# Side-chain choices for a helical minibinder against NusG

The site on the transcription termination/antitermination protein NusG, from a Lentisphaerota bacterium, poses a problem of mixed chemistry. Aromatic and aliphatic side chains lie beside charged groups and exposed loop backbone, and an 83-residue, two-helix binder had to accommodate them all. Every structure and binding effect described here was computed, and none was measured.

Target sequence: MRLGWFVLQTLTGQEQKVQRLLEAKSKELGLDASIGEVLMPTERVTSVKMGKKTTVVKKLFPGYLFIQAAVYEDDGKKRNEPVWSFIKGIQGVIGFLGGEPPREMRAAEVDAICGQVAGVEEKPKPKVDFEPGELVRITDGPFMNSSGVVQSIDHDHGRLTVMVTIFGGETPVDLEYWQVEREVPAAPAPHAAK

Starting binder: SSEREEREEEYLRQYEELRAEFMEASEKFQKSQEELLARMGGTDDEDEKDRLEKEMKREEEEMHKLFIGFAKQFSELRKEFRQ

Structure prediction before any mutation:
Amino acid sequence: MRLGWFVLQTLTGQEQKVQRLLEAKSKELGLDASIGEVLMPTERVTSVKMGKKTTVVKKLFPGYLFIQAAVYEDDGKKRNEPVWSFIKGIQGVIGFLGGEPPREMRAAEVDAICGQVAGVEEKPKPKVDFEPGELVRITDGPFMNSSGVVQSIDHDHGRLTVMVTIFGGETPVDLEYWQVEREVPAAPAPHAAK
Amino acid sequence: SSEREEREEEYLRQYEELRAEFMEASEKFQKSQEELLARMGGTDDEDEKDRLEKEMKREEEEMHKLFIGFAKQFSELRKEFRQ
Repeated sequence: MRLGWFVLQTLTGQEQKVQRLLEAKSKELGLDASIGEVLMPTERVTSVKMGKKTTVVKKLFPGYLFIQAAVYEDDGKKRNEPVWSFIKGIQGVIGFLGGEPPREMRAAEVDAICGQVAGVEEKPKPKVDFEPGELVRITDGPFMNSSGVVQSIDHDHGRLTVMVTIFGGETPVDLEYWQVEREVPAAPAPHAAK
Repeated sequence: SSEREEREEEYLRQYEELRAEFMEASEKFQKSQEELLARMGGTDDEDEKDRLEKEMKREEEEMHKLFIGFAKQFSELRKEFRQ
């Protein structure tokens, strides 16, 4: 079975969801050998605003993923309809760049992009050094720009729960690591250090 | 230090400028693809459908080349400021 590299268009903001769905549903449908890596290139960007240093992880290509998949059969000409239909049917997928038939990436193109992200050889489940009680700021999603205190961390799934003060009360919000950034403490959090 | 903060701010400025250029190119491409699809759906002329399909493929190839170019530019920007 021959895996090729392709650019996959997704709805902006749905890239990580599409990654997870591709992994989960491919296993469920017995297509996991036909789907290789799914890459979402990111960059860590630091800014200083009002004397505060903030660091965020930003997507390099919003609305796009790089997918390794058996989109073509072994002859490289005939489209593998079950695999193609599976990928196109994932919620949040617009389609392949290059249309129908999808354009396969050349080795040099893959090397250029993968070399940039080679230090992240795993799915977006980075090991983070957040701790419960730490002040963070939400950088993506419906709670963007809200601040909160980390309540719990799920390292196995790359998720955390942040207690956010919004809508006139405190609300626990489940977030991915990519949706938050560490904030420089301006005042002691409820769990104050001495 | 002040020098490190200035360097980080310059990286952010150049990064956001490059990212904005990519997003603008991507938006223009998506709008053009939507317009071409709408025109293909609005005609029964097979010759016109063929022309529109060829134009869509040309745009997709151009966008793919731009994508790779932006990837290289991001890589070079990162090298300039991070290594």

Each mutant was built on the current lead and compared with it. Residues belong to the binder unless assigned to the target.

## 1. Positions 9, 60 and 67

Histidine in place of Glu9, with alanine in place of both Glu60 and Phe67, was a probable impairment to binding. Phe67, on helix 2, had packed against target Val7, Phe61, Tyr64, Phe66 and Ile113; alanine only grazed target Phe61. Ala60 lost a hydrogen bond to the target's Gly99 backbone, and His9 made no lasting contact. Emptying the hydrophobic patch was the likeliest cause, though that swap was not isolated.

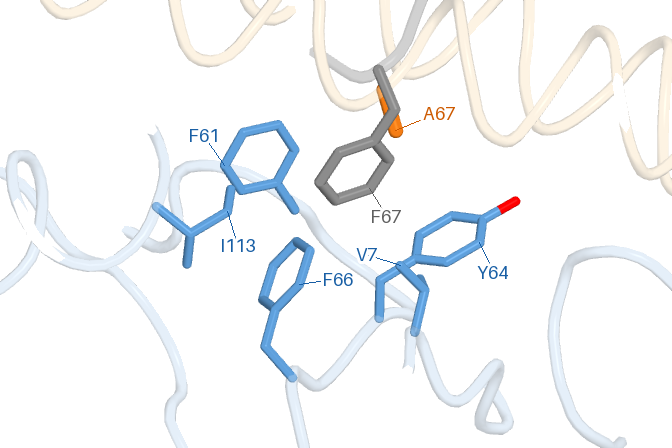
Alanine in place of Phe67 near target Phe61, Tyr64 and Phe66, with the old side chain gray, the new one orange and target residues blue. Throughout, dashed lines are the polar contacts of just the one model drawn; the description keeps to bonds found in a majority of the models.

## 2. Positions 9 and 78

With asparagine in place of both Glu9 and Arg78, affinity was predicted to fall sharply. Glu9 had only brushed target Val48, whereas Arg78 had formed a salt bridge with target Glu43, which a short, neutral amide cannot reproduce. The mutant could not be placed reliably on the target, so the cause remained uncertain.

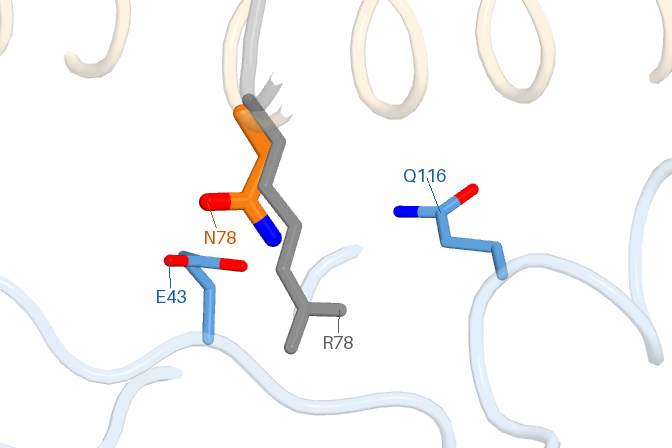
Asparagine in place of Arg78, laid onto the earlier pose near target Glu43 and Gln116.

## 3. Position 64

Predicted affinity improved with tyrosine in place of His64, and this mutant became the current lead. Histidine had packed against target Leu97 and Arg103 and hydrogen-bonded to the latter. Tyrosine kept the packing and exchanged that bond for one to target Glu109. Its longer, hydroxyl-tipped ring apparently suited a spot with both nonpolar surface and a carboxylate.

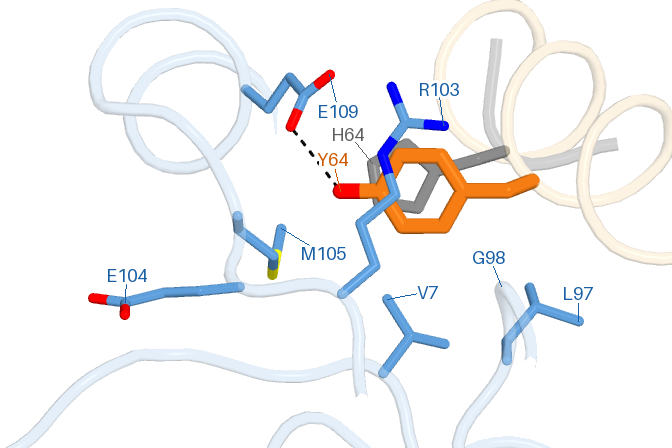
Tyrosine in place of His64, with target Leu97, Arg103 and Glu109.

## 4. Position 22

Taken alone, aspartate in place of Phe22 was expected to bind far less tightly than the current lead. The helix 1 ring had rested on target Phe61, Pro62 and Tyr64. No dependable pose emerged, plausibly because a small carboxylate covers little of this nonpolar surface and is costly to bury.

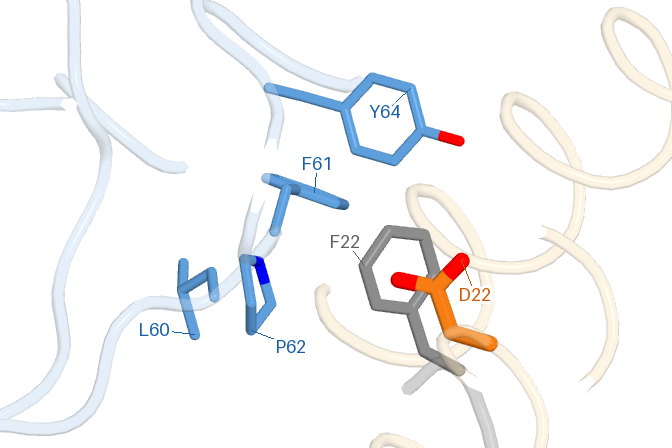
Aspartate in place of Phe22, with target Phe61, Pro62 and Tyr64.

## 5. Positions 12 and 19

Methionine in place of Leu12, with leucine in place of Arg19, was a probable wash. Methionine preserved the packing on target Val45. Leu19 removed a like-charge approach to target Lys58 and reached target Pro62, but surrendered a hydrogen bond to the target's Lys59 backbone. Tyr15 and Phe22 also lost some packing, so gains and losses may have cancelled.

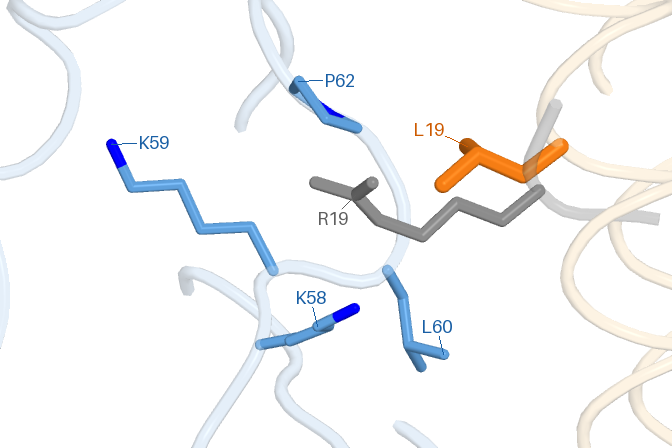
Leucine in place of Arg19, with target Lys58, Lys59 and Pro62.

## 6. Positions 15 and 60

With phenylalanine in place of Tyr15 and serine in place of Glu60, affinity was predicted to rise substantially, and both swaps were carried forward. Phe15 retained contact with target Glu43, Val45 and Leu60 and added target Lys58. Glu60 had hydrogen-bonded to the target's Gly99 backbone; serine bonded to target Gly98 as well, including a backbone-to-backbone link. A smaller residue may have let helix 2 approach this loop more closely, but the credit could not be divided.

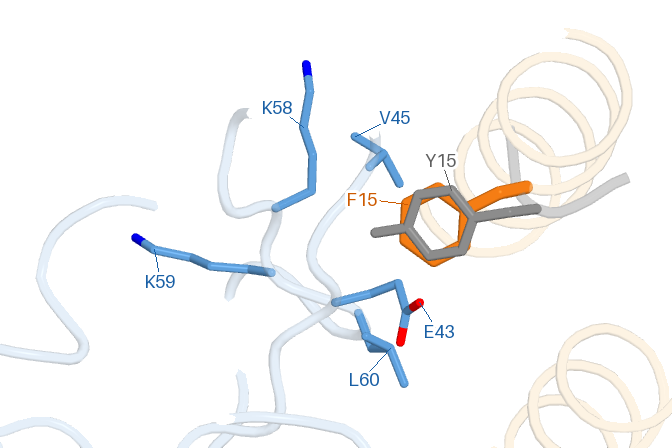
Phenylalanine in place of Tyr15, with target Glu43, Val45, Lys58 and Leu60.

## 7. Positions 9 and 62

Modelled affinity was essentially unchanged by aspartate in place of Glu9 and glutamine in place of Glu62, and neither was kept. The shorter acid lost a hydrogen bond to the target's Val48 backbone. Position 62, previously free, met target Ile166 and Phe167 outside the main site, with no evident net benefit.

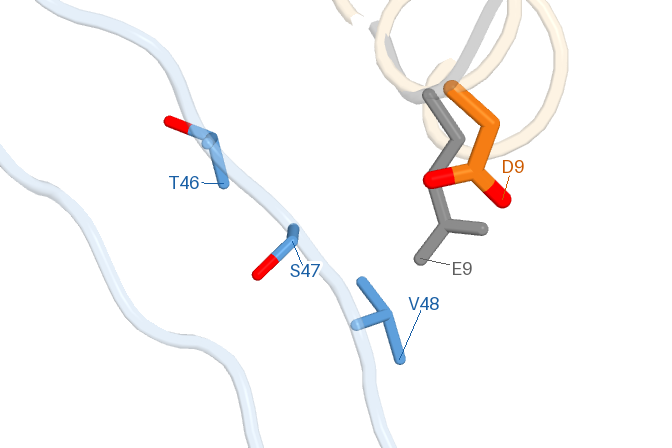
Aspartate in place of Glu9 near target Ser47 and Val48, with the old binder laid onto the new pose.

## 8. Positions 68 and 82

The mutant with histidine in place of Ile68 and phenylalanine in place of Arg82 was expected to bind about as tightly as the current lead. His68 added a hydrogen bond to target Glu109, where isoleucine had only packed, while Tyr64 switched its bond from that carboxylate to the target's Glu104 backbone. Bonds seemed mostly to be redistributed. Phe82 abandoned a marginal contact with target Glu43.

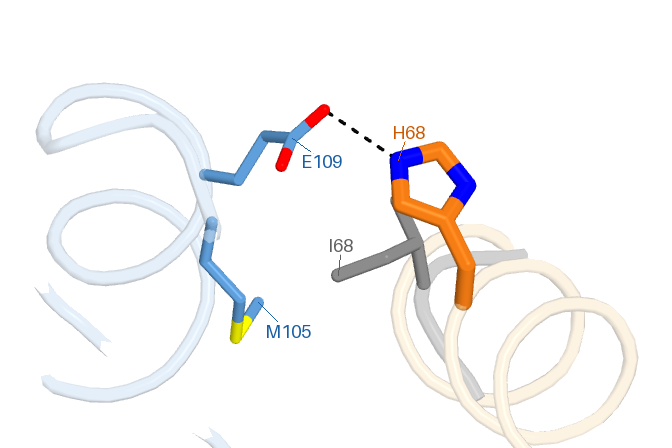
Histidine in place of Ile68, with target Met105 and Glu109.

## 9. Positions 9 and 11

Aspartate in place of Glu9, with phenylalanine in place of Tyr11, probably made little difference to predicted binding. Asp9 again lost the bond to the target's Val48 backbone. Phe11 gave up tyrosine's hydrogen bond to target Glu43 but packed against both it and target Val45, suggesting that the hydroxyl was dispensable.

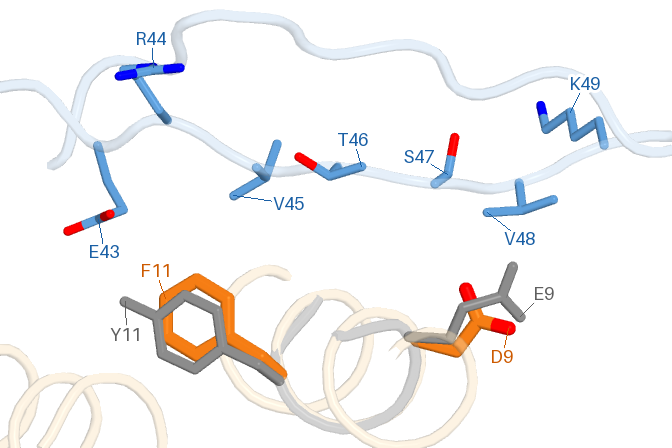
Phenylalanine in place of Tyr11 and aspartate in place of Glu9, beside target Glu43 through Lys49.

## 10. Position 76

With arginine in place of Glu76, affinity was predicted to hold steady. Glutamate had no lasting partner, whereas arginine formed a salt bridge with target Asp140, outside the main site. Glu17 and Glu21 also came near target Asp174, and that repulsion may have offset the gain.

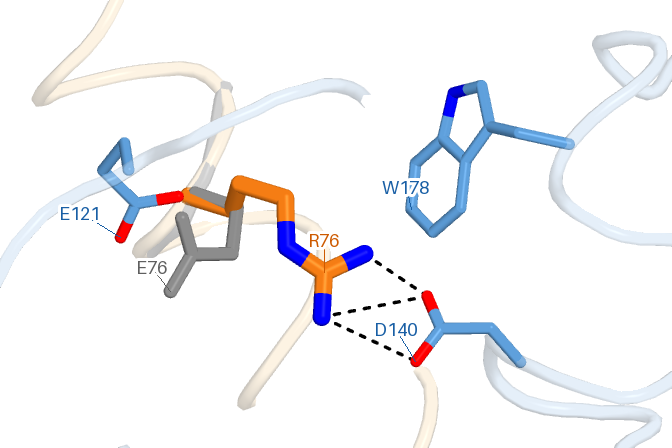
Arginine in place of Glu76 near target Asp140, with the old binder laid onto the new pose.

## 11. Position 8

Computed affinity stayed about the same with aspartate in place of Glu8. Both acids lay against target Thr46, so shortening the side chain preserved the charge and the contact near the start of helix 1.

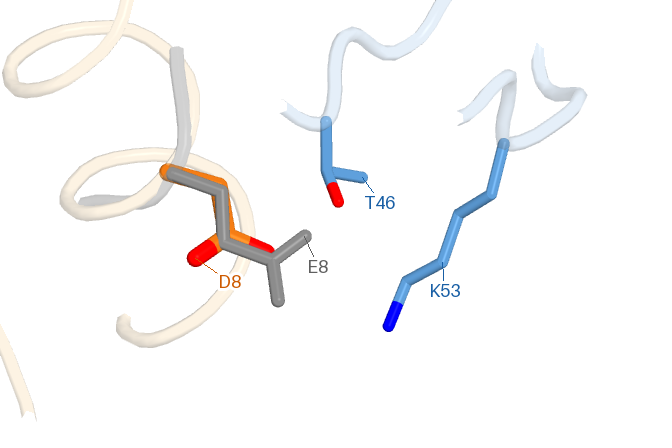
Aspartate in place of Glu8, with target Thr46 and Lys53.

## 12. Positions 19, 60 and 78

Histidine in place of Arg19, asparagine in place of Ser60 and lysine in place of Arg78 together were expected to match the current lead. His19 shed the repulsion from target Lys58 and hydrogen-bonded to the backbone of target Lys59 and Leu60. Asn60 still bonded to both target glycines, though without the backbone-to-backbone link. Lys78 lost the salt bridge to target Glu43 and the bonds to target Gly115 and Gln116. That tolerance made the bridge alone a doubtful explanation for mutant 2.

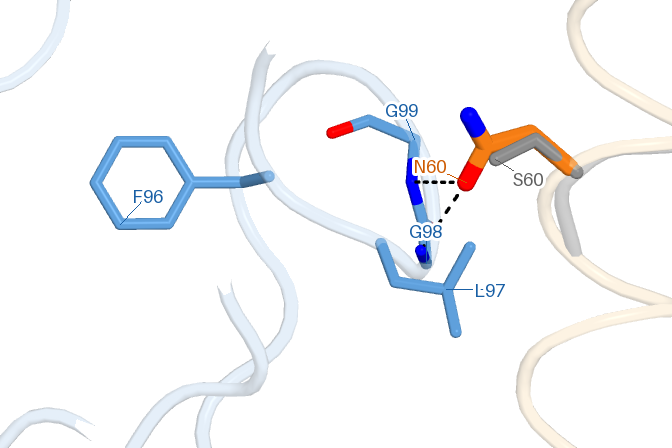
Asparagine in place of Ser60 near target Leu97, Gly98 and Gly99, with the old binder laid onto the new pose.

## 13. Positions 26, 57 and 61

Aspartate in place of Ser26, asparagine in place of Lys57 and lysine in place of Glu61 were a probable improvement, and all entered the current lead. Asp26 kept serine's hydrogen bond to target Tyr64, and Gln30 added another. Where Lys57 had only skimmed the loop, asparagine packed against target Gly99 and bonded to the target's Glu100 backbone. Position 61 remained peripheral. The added polar contacts may explain the gain, but no swap was tested separately.

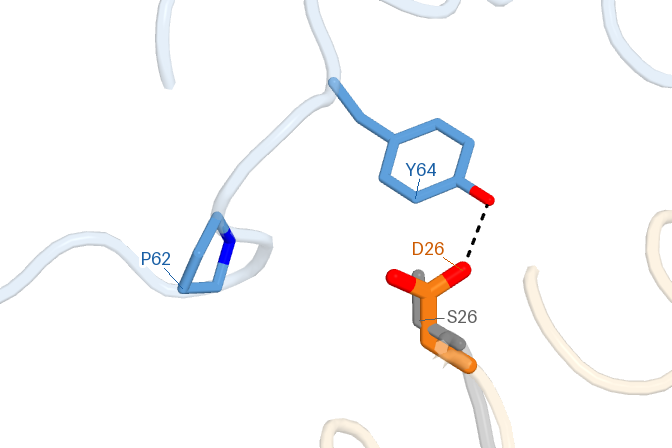
Aspartate in place of Ser26, with target Pro62 and Tyr64.

## 14. Positions 9 and 75

With aspartate in place of Glu9 and alanine in place of Ser75, affinity was predicted to stay level. Alanine packed against target Gln116 as serine had, suggesting little need for the hydroxyl. Asp9 only grazed target Val48, and Arg82 lost its salt bridge to target Glu43 without apparent net cost.

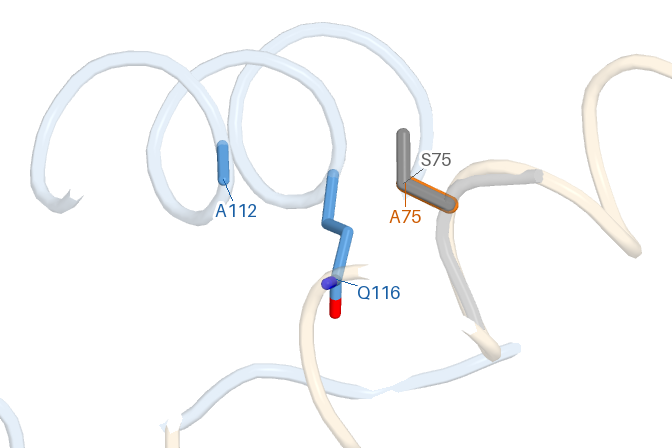
Alanine in place of Ser75, with target Ala112 and Gln116.

## 15. Positions 64 and 74

Predicted affinity was reduced by phenylalanine in place of Tyr64 and leucine in place of Phe74, so both were dropped. Phe64 retained most of the packing but lost target Glu109, hydrogen bond included. The smaller Leu74 kept target Phe61 but no longer reached target Leu60. Either loss could have been responsible, and mutant 8 had tolerated losing that particular bond while forming others.

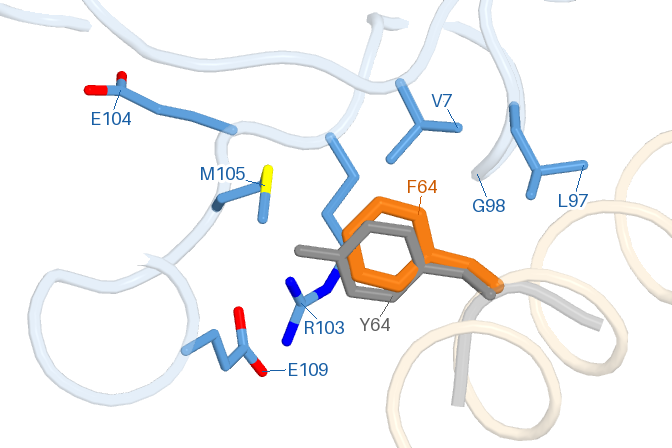
Phenylalanine in place of Tyr64, with target Leu97, Arg103, Met105 and Glu109.

## 16. Positions 24, 66 and 67

The mutant with isoleucine in place of both Glu24 and Phe67, and valine in place of Leu66, was expected to bind about as tightly as the current lead. Positions 24 and 66 stayed off the interface. Ile67 lost target Val7 but still covered target Phe61, Tyr64, Phe66 and Leu97, while Phe70 gained contact with target Phe61. Set beside the alanine in mutant 1, this suggested that hydrophobic bulk mattered more than aromaticity.

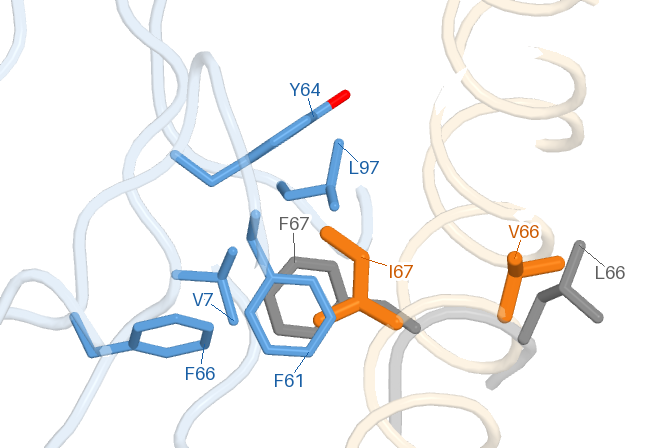
Isoleucine in place of Phe67 and valine in place of Leu66, with target Phe61, Tyr64, Phe66 and Leu97.

## The resulting design

Mutant 13 was the best overall, with a confidently modelled interface and far better predicted binding than the start. Its new residues were Phe15, Asp26, Asn57, Ser60, Lys61 and Tyr64.

Final binder: SSEREEREEEYLRQFEELRAEFMEADEKFQKSQEELLARMGGTDDEDEKDRLEKEMNRESKEMYKLFIGFAKQFSELRKEFRQ

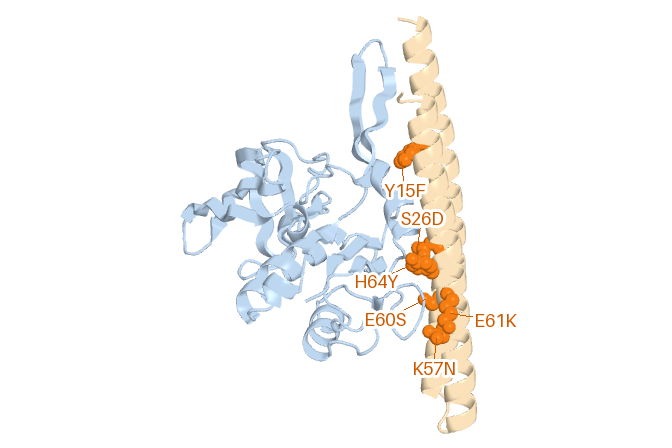
The final complex, with the target pale blue, the binder pale orange and side chains that differ from the start as orange spheres.

## What the target wants

The predictions favor a hydrophobic core over target Leu60, Phe61, Pro62, Tyr64 and Phe66: phenylalanine at binder position 22, a bulky nonpolar residue at 67 and, less certainly, phenylalanine at 74. Tyrosine at binder position 64, spanning target Leu97 and Glu109, was the only improvement traced to a single swap.

Around that core, they favor Phe15 against target Val45 and Leu60, compact polar residues at 57 and 60 for the backbone of target Gly98 through Glu100, and a hydrogen-bond acceptor at 26 for target Tyr64. These preferences came from combined swaps, as did the hint that 78 should remain long and basic near target Glu43.

The predictions argue against aspartate at 22 and, more tentatively, against alanine at 67, asparagine at 78, or trimming 64 and 74 together. Extra contacts outside the main site brought no net predicted gain.